Scientist: The target is dihydrofolate reductase, the enzyme that reduces dihydrofolate to tetrahydrofolate, and the binder is a nanobody.

Target sequence: MKMIAAVGRNYEIGRGNELPWRCPSELKLFRELTTNATVVMGRKTMESLKRPLPERHNVVLTRSSGFMPNGFYPATMDDVMQLDSPVWVIGGAQIYSLFLPHVEELWLSHMGVDVPDSDAHFPRQMMRNLGFFPVLTAHTQRVTEDEPGFQQIVYRRW

Starting nanobody, numbered sequentially along its chain: QVQLVESGGGLVQAGGSLTLSCVASGRTESIVMYGWFRQAPGKEREFVAAIILSSGSTNYADSVKGRFTISRDDAKNTVYLQMNSLKPEETAVYYCAALTVTIRRRFATFDKYWGQGTQVTVSS

What is the site like?

Colleague: It spans strands bearing the target's Phe133, Val135 and Arg156, a helix bearing Leu29, Glu32 and Leu33, and loop residues Glu104 and Trp158. Every structure and binding effect we discuss is computed, not measured.

Scientist: Take V32D/R106F/F107Y. In the binder, Val32 of CDR1 grazes target Val135. In CDR3, Arg106 lies against target Leu29 and forms a salt bridge with Glu32, while Phe107 meets target Leu33. By your best estimate, does this mutant strengthen, weaken or preserve binding?

Colleague: It weakens it greatly, by this estimate, and no reliable pose emerges. Phenylalanine cannot keep the salt bridge, which may contribute, but three swaps arrive together.

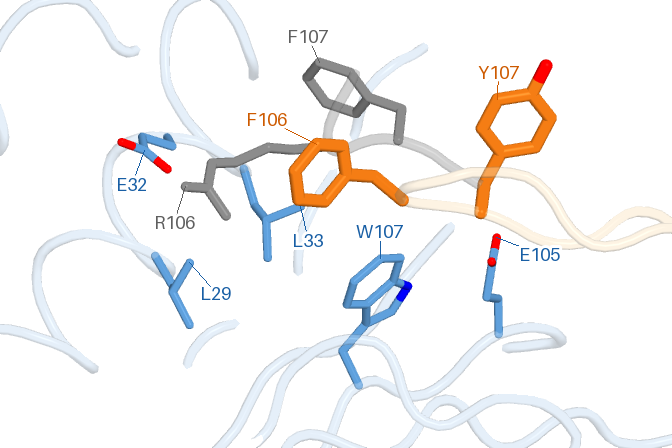
R106F and F107Y near target Leu29, Glu32 and Leu33, with old side chains gray, new ones orange and target residues blue. Only one of the repeated predictions is pictured each time, with dashes for its possible hydrogen bonds; some don't hold up in repeat predictions, and the text doesn't count them.

Scientist: Binder Phe107 touches target Leu33, and Phe110, also in CDR3, sits among target Glu105, Val135, Val154 and Arg156. True or false: F107Y/F110Y would impair recognition?

Colleague: True, predicted recognition falls sharply, and the binder's placement is uncertain. Each ring gains only a hydroxyl, so perhaps at least one lacks room or a hydrogen-bond partner for it.

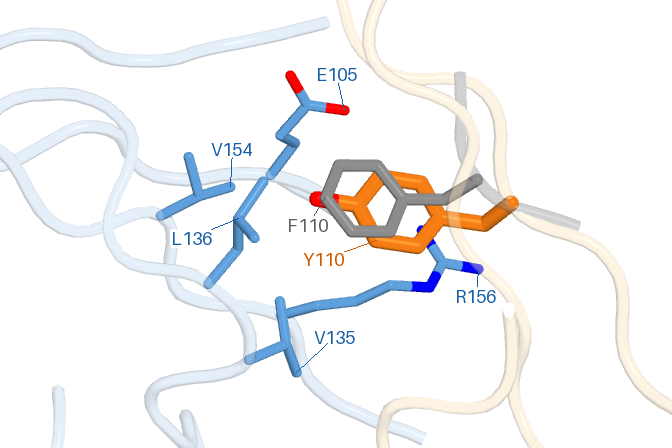
F110Y among target Glu105, Val135, Val154 and Arg156.

Scientist: N59S/A98V/F110L changes that same Phe110, along with CDR2's Asn59, which rests on target Phe133, and CDR3's Ala98, which brushes target Trp158. Any binding benefit?

Colleague: None. It's a large predicted liability, with no dependable contacts to inspect. Leucine stays hydrophobic but may not fill the space of a flat ring, though the other swaps could matter too.

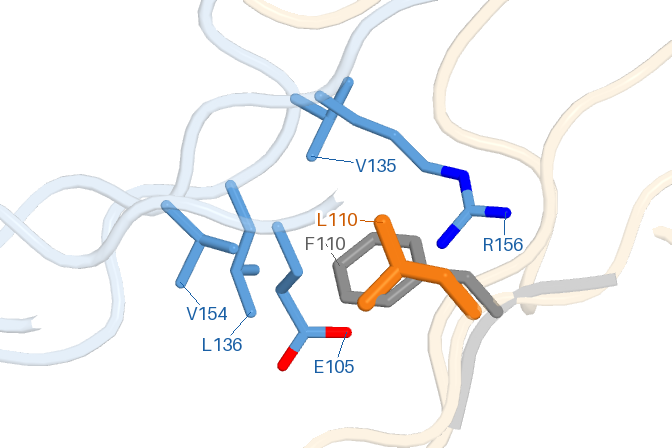
F110L beside target Val135, Val154 and Arg156.

Scientist: Leu99 in CDR3 lies against target Arg156 and Trp158, and binder Phe107 against target Leu33. Would L99Y/F107H count as affinity maturation?

Colleague: No, predicted affinity erodes badly, and the pose is unresolved. Tyrosine might crowd the space leucine occupies, or the more polar histidine might be a poor partner for target Leu33.

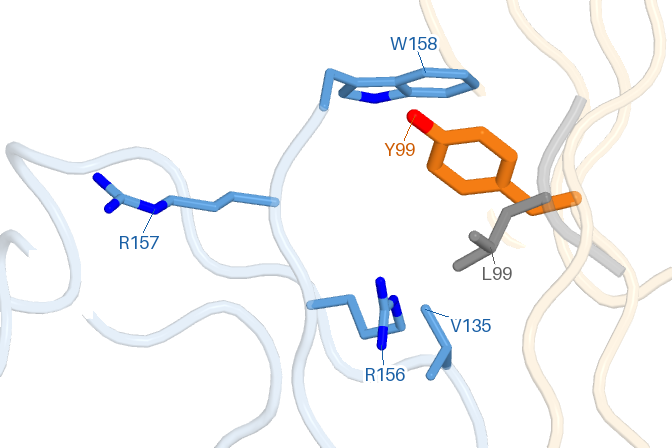
L99Y near target Val135, Arg156 and Trp158.

Scientist: A97L/L99Y/F107L alters those two positions plus CDR3's Ala97, which touches target Trp158. Do you estimate stronger, weaker or unchanged binding?

Colleague: Weaker, by this estimate. There is no trustworthy pose, so crowding from two larger side chains near target Trp158 is only a guess, as is a cost from losing the binder's ring at 107.

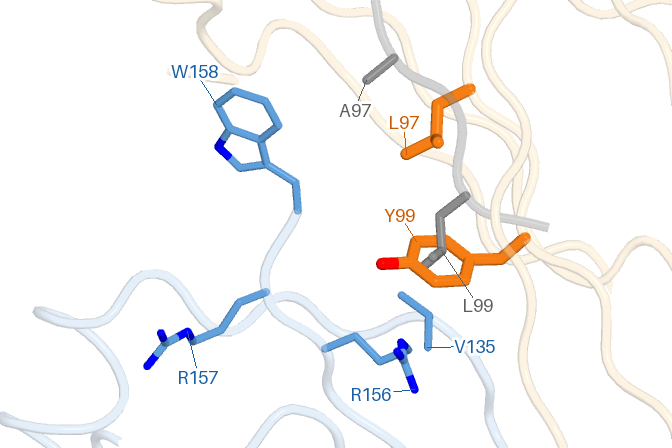
L99Y and A97L beside target Arg156 and Trp158.

Scientist: Binder Val32 only skims target Val135, while binder Asn59 meets target Phe133. Suppose I say V32I/N59D would impair recognition. True?

Colleague: True, recognition is predicted to suffer. The new contacts are uncertain, but aspartate would bring a negative charge toward a nonpolar ring, where shedding water may be costly. The extra bulk of isoleucine can't be ruled out.

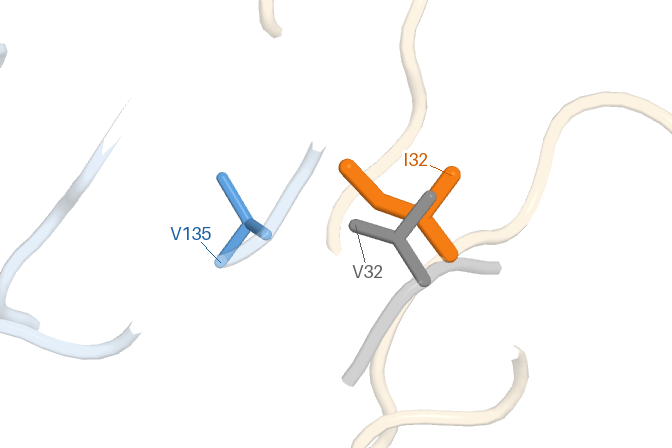
V32I next to target Val135.

Scientist: R106N/F110Y replaces the binder arginine paired with target Glu32 and the ring lying over target Val135 and Val154. Does binding benefit?

Colleague: No, it's a severe liability in the prediction, and no clear pose results. Asparagine is short and neutral, so the salt bridge would go, and tyrosine's hydroxyl may add a separate penalty.

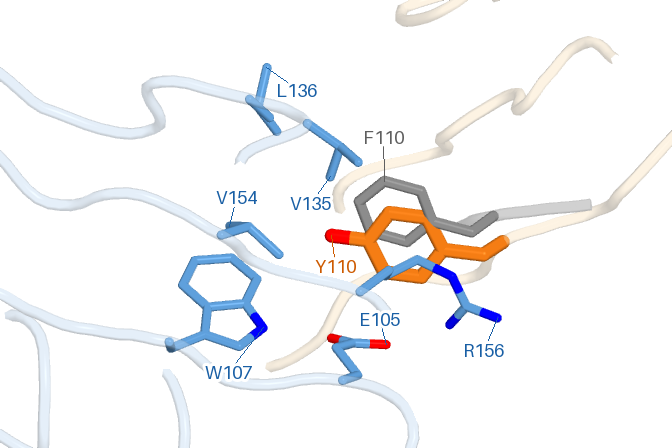
F110Y with target Glu105, Trp107, Val135 and Val154.

Scientist: Binder Asn59, Ala97 and Arg106 contact target Phe133, Trp158 and Glu32, respectively. Would N59D/A97M/R106H mature affinity?

Colleague: No, computed affinity drops steeply, without a credible bound arrangement. Histidine is shorter than arginine and mostly uncharged, so it probably pairs poorly with target Glu32. The added charge at 59 and bulk at 97 are suspects too.

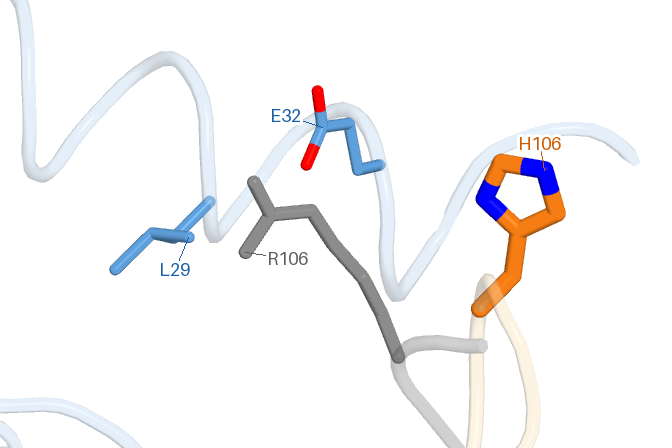
R106H near target Leu29 and Glu32.

Scientist: In CDR3, Ala98 is at the fringe of target Trp158, and Ile103 leans on target Leu136. What's your estimate for A98D/I103V: does it strengthen, weaken or preserve binding?

Colleague: It weakens it substantially, by this estimate. No firm pose explains why. Valine may fall short of target Leu136, or aspartate may disturb the base of the binder's loop.

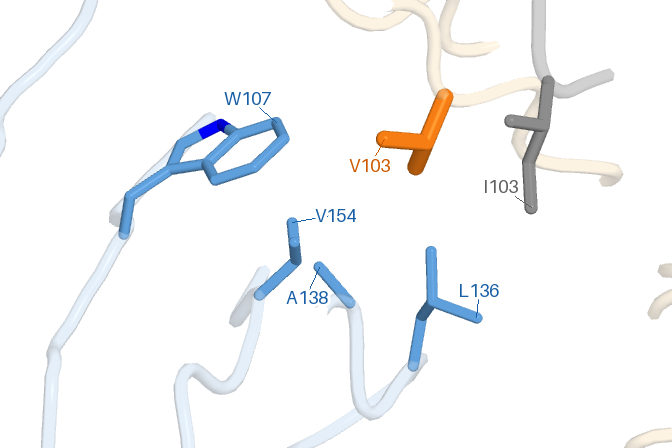
I103V among target Trp107, Leu136 and Val154.

Scientist: Ile52 in CDR2 touches target Phe133, and binder Phe110 covers target Val135 and Val154. True or false: I52M/F110H would impair recognition?

Colleague: True, and the predicted loss is large. The binder can't be placed with confidence. A smaller, polar ring plausibly suits those valines poorly, but methionine may share the blame.

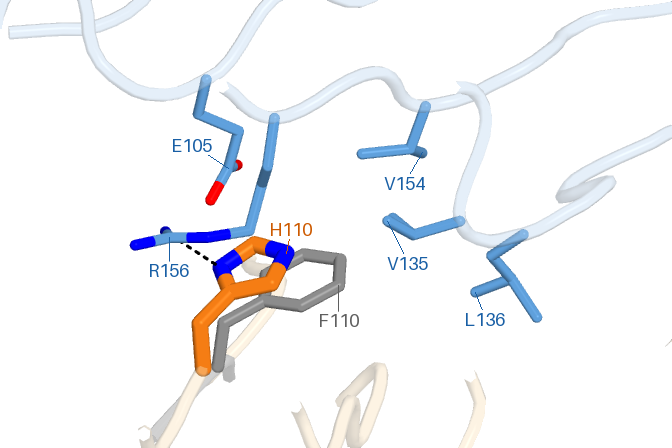
F110H beside target Glu105, Val135, Val154 and Arg156.

Scientist: Any binding benefit from I52E/L99T? Binder Ile52 sits on target Phe133, and binder Leu99 on target Arg156 and Trp158.

Colleague: None. It's a major predicted liability with no settled pose, so the starting design is still the running best. Both swaps put polar groups where hydrocarbon meets an aromatic ring, which likely costs hydrophobic packing.

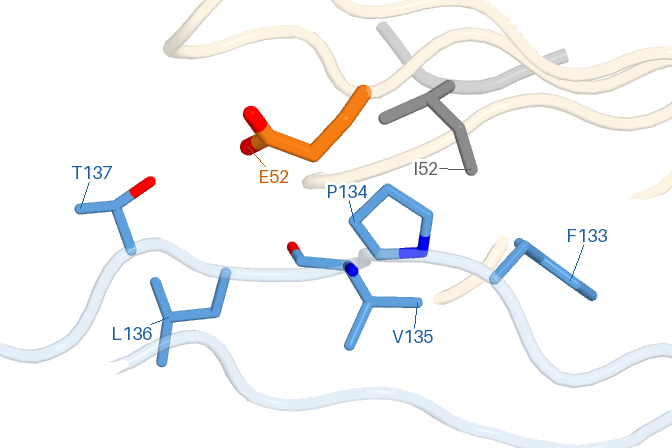
I52E near target Phe133, Pro134 and Val135.

Scientist: Met33 in CDR1 reaches target Phe133, Val135 and Trp158. Would M33Y be an affinity-maturing change?

Colleague: Yes, predicted affinity improves, and this becomes the running best. Tyr33 touches target Phe133 and Trp158 but no longer Val135. Binder Asn59 also loses its packing against target Phe133, and binder Lys112 its salt bridge to target Glu104. Favorable contact between aromatic rings may outweigh those losses, though the contacts alone don't explain the gain.

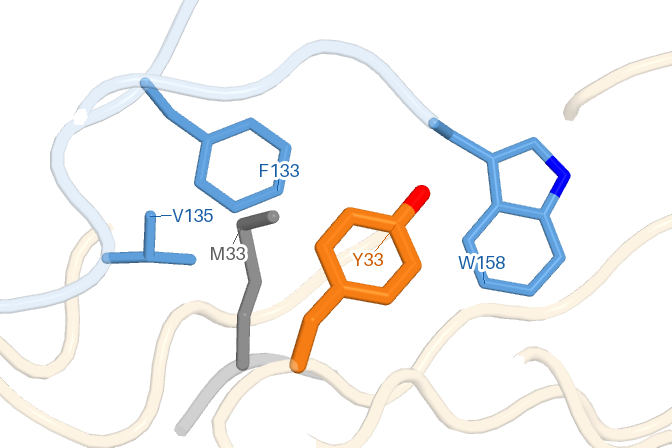
M33Y with target Phe133, Val135 and Trp158.

Scientist: On top of M33Y comes Y34M/R105G. Neither Tyr34 in CDR1 nor Arg105 in CDR3 touches the target consistently. Would you expect it to strengthen, weaken or preserve binding?

Colleague: It strengthens it greatly, by this estimate, and both swaps join the running best. The new residues make no lasting target contact either. Elsewhere in the binder, Arg106 gains a hydrogen bond to target His139, Lys112 recovers its salt bridge to target Glu104, and Ala108 settles against target Trp107, as in the starting design. The effect is probably indirect, perhaps through how CDR3 sits, and neither swap can take the credit alone.

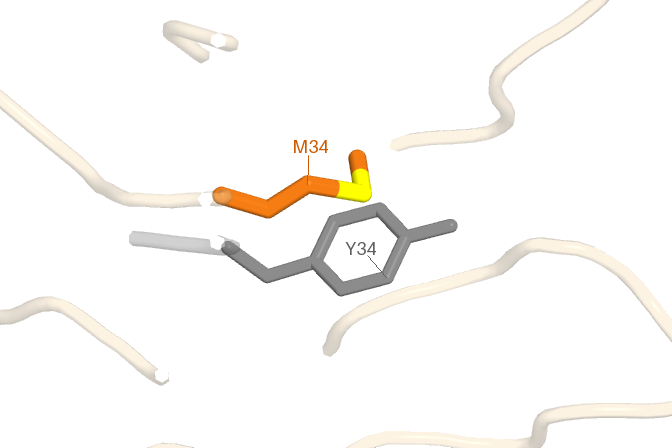
Y34M in the binder, with no target residue close enough to draw.

Scientist: Now binder Tyr33 touches target Phe133 and Trp158. Binder Ile52 also meets Phe133, while binder Asn59 just grazes it and target Gly131. Suppose I say Y33A/I52V/N59Y would impair recognition. True?

Colleague: Not true; predicted recognition improves, and all three swaps carry forward. Ala33 keeps only target Trp158, while Val52 and Tyr59 lie against target Phe133, joined by binder Ala50. Binder Leu99 also gains target Val135, and binder Phe110 gains target Leu136. Smaller side chains at 33 and 52 may let the surfaces fit more closely while the new ring covers Phe133, but the gain belongs to the combination.

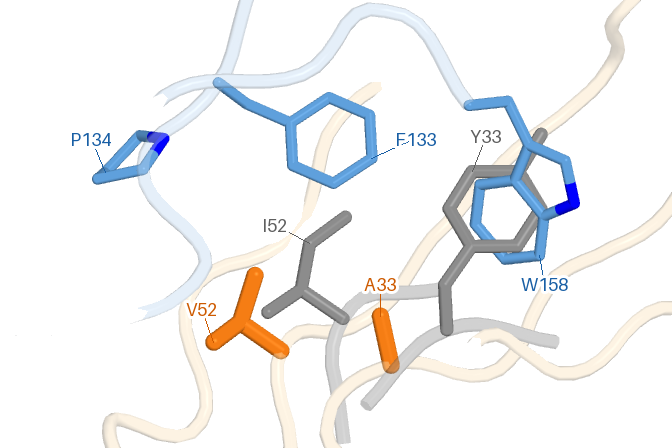
Y33A and I52V near target Phe133, Pro134 and Trp158.

Scientist: In this running best, Val52 contacts target Phe133, and Ala98 scarcely reaches target Trp158. Does V52E/A98R offer any binding benefit?

Colleague: None. It's a heavy predicted liability, and its pose is unreliable. Both swaps introduce charge beside aromatic target residues. That echoes the earlier mutants carrying I52E or A98D, although none isolates the effect of charge at either position.

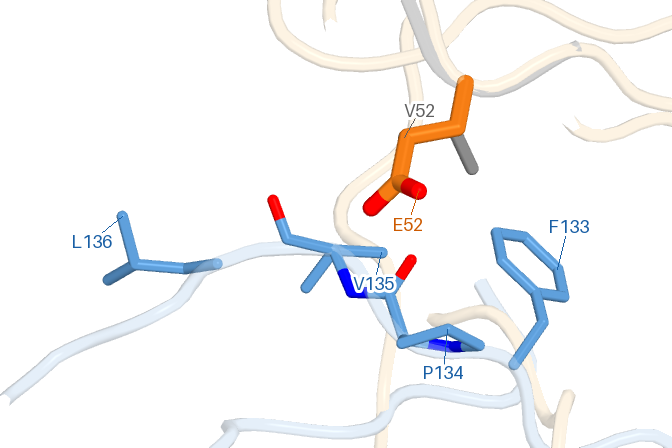
V52E, laid onto the earlier design's pose, near target Phe133, Pro134 and Val135.

Scientist: Binder Tyr59 rests against target Phe133. Would Y59N, which restores the starting residue, mature affinity?

Colleague: No, it sharply erodes predicted affinity, so tyrosine stays. Asn59 has no persistent target contact. Binder Ala33 shifts from target Trp158 to Phe133, binder Ala50 loses Phe133, and binder Phe110 loses target Leu136. This single swap suggests that, in this background, the tyrosine ring both supplies its own contact and helps seat the wider interface.

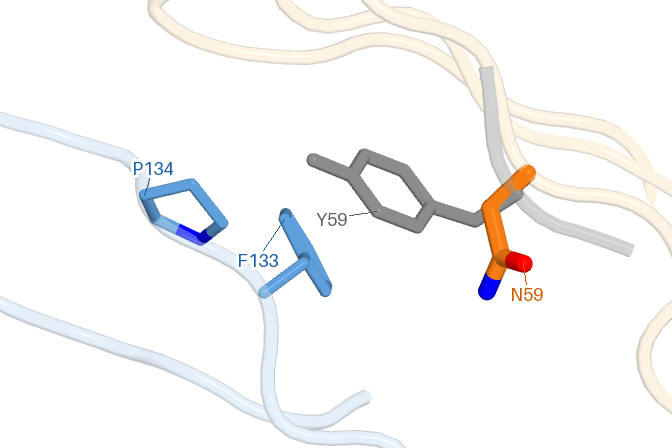
Y59N beside target Phe133 and Pro134.

Scientist: And V52M, where the binder's valine touches target Phe133? Is your estimate stronger, weaker or preserved binding?

Colleague: Much weaker, by this estimate. Met52 reaches both Phe133 and Val135 on the target, but binder Ala50 comes away from Phe133, and framework Trp114 from target Trp158. The longer side chain may prop the surfaces apart, gaining a local contact at the expense of the overall fit.

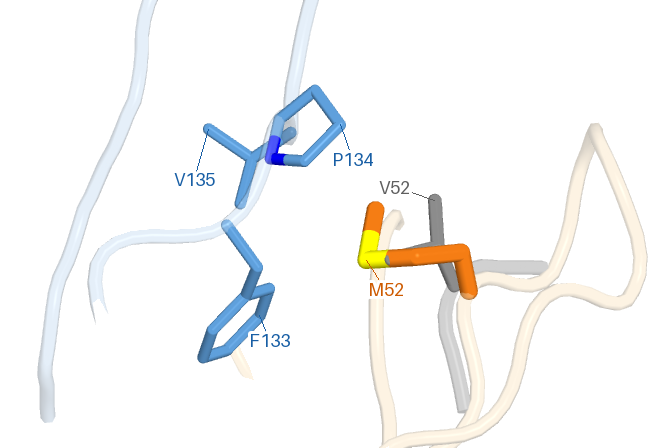
V52M with target Phe133, Pro134 and Val135.

Scientist: Which design is best overall?

Colleague: The one carrying M33A/Y34M/I52V/N59Y/R105G relative to the start. Its predicted binding is far better than the starting nanobody's, and its interface is modelled with confidence.

Final sequence: QVQLVESGGGLVQAGGSLTLSCVASGRTESIVAMGWFRQAPGKEREFVAAIVLSSGSTYYADSVKGRFTISRDDAKNTVYLQMNSLKPEETAVYYCAALTVTIRGRFATFDKYWGQGTQVTVSS

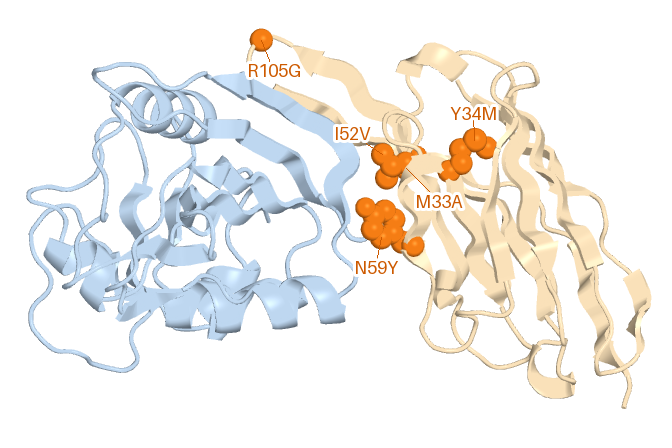
The whole final complex, with the target pale blue, the binder pale orange and side chains that differ from the start as orange spheres.

Scientist: So what does this target want from a binder?

Colleague: The predictions favor close, largely nonpolar packing around two target rings. Phe133 is best served by an aromatic Tyr59, a compact Val52 and a small Ala50 on the binder. Trp158 is surrounded by binder Ala33, Ala97, Leu99 and Lys112, with framework Phe37 and Trp114.

In CDR3, they favor keeping Phe110 over target Val135, Leu136 and Val154, Phe107 on target Leu33, Ile103 on target Leu136 and Ala108 on target Trp107. Positive side chains at binder 106 and 112 pair with target Glu32 and Glu104. Binder Met34 and Gly105 are favored as a pair, despite making no steady target contact.

The clearest things to avoid are methionine at binder 52 and a return to asparagine at 59, each seen as a single swap. With less certainty, because those swaps come in groups, the predictions also disfavor charge at 52, 59 or 98, extra bulk at 97, and replacing Leu99, Arg106, Phe107 or Phe110, even where the substitute looks chemically similar.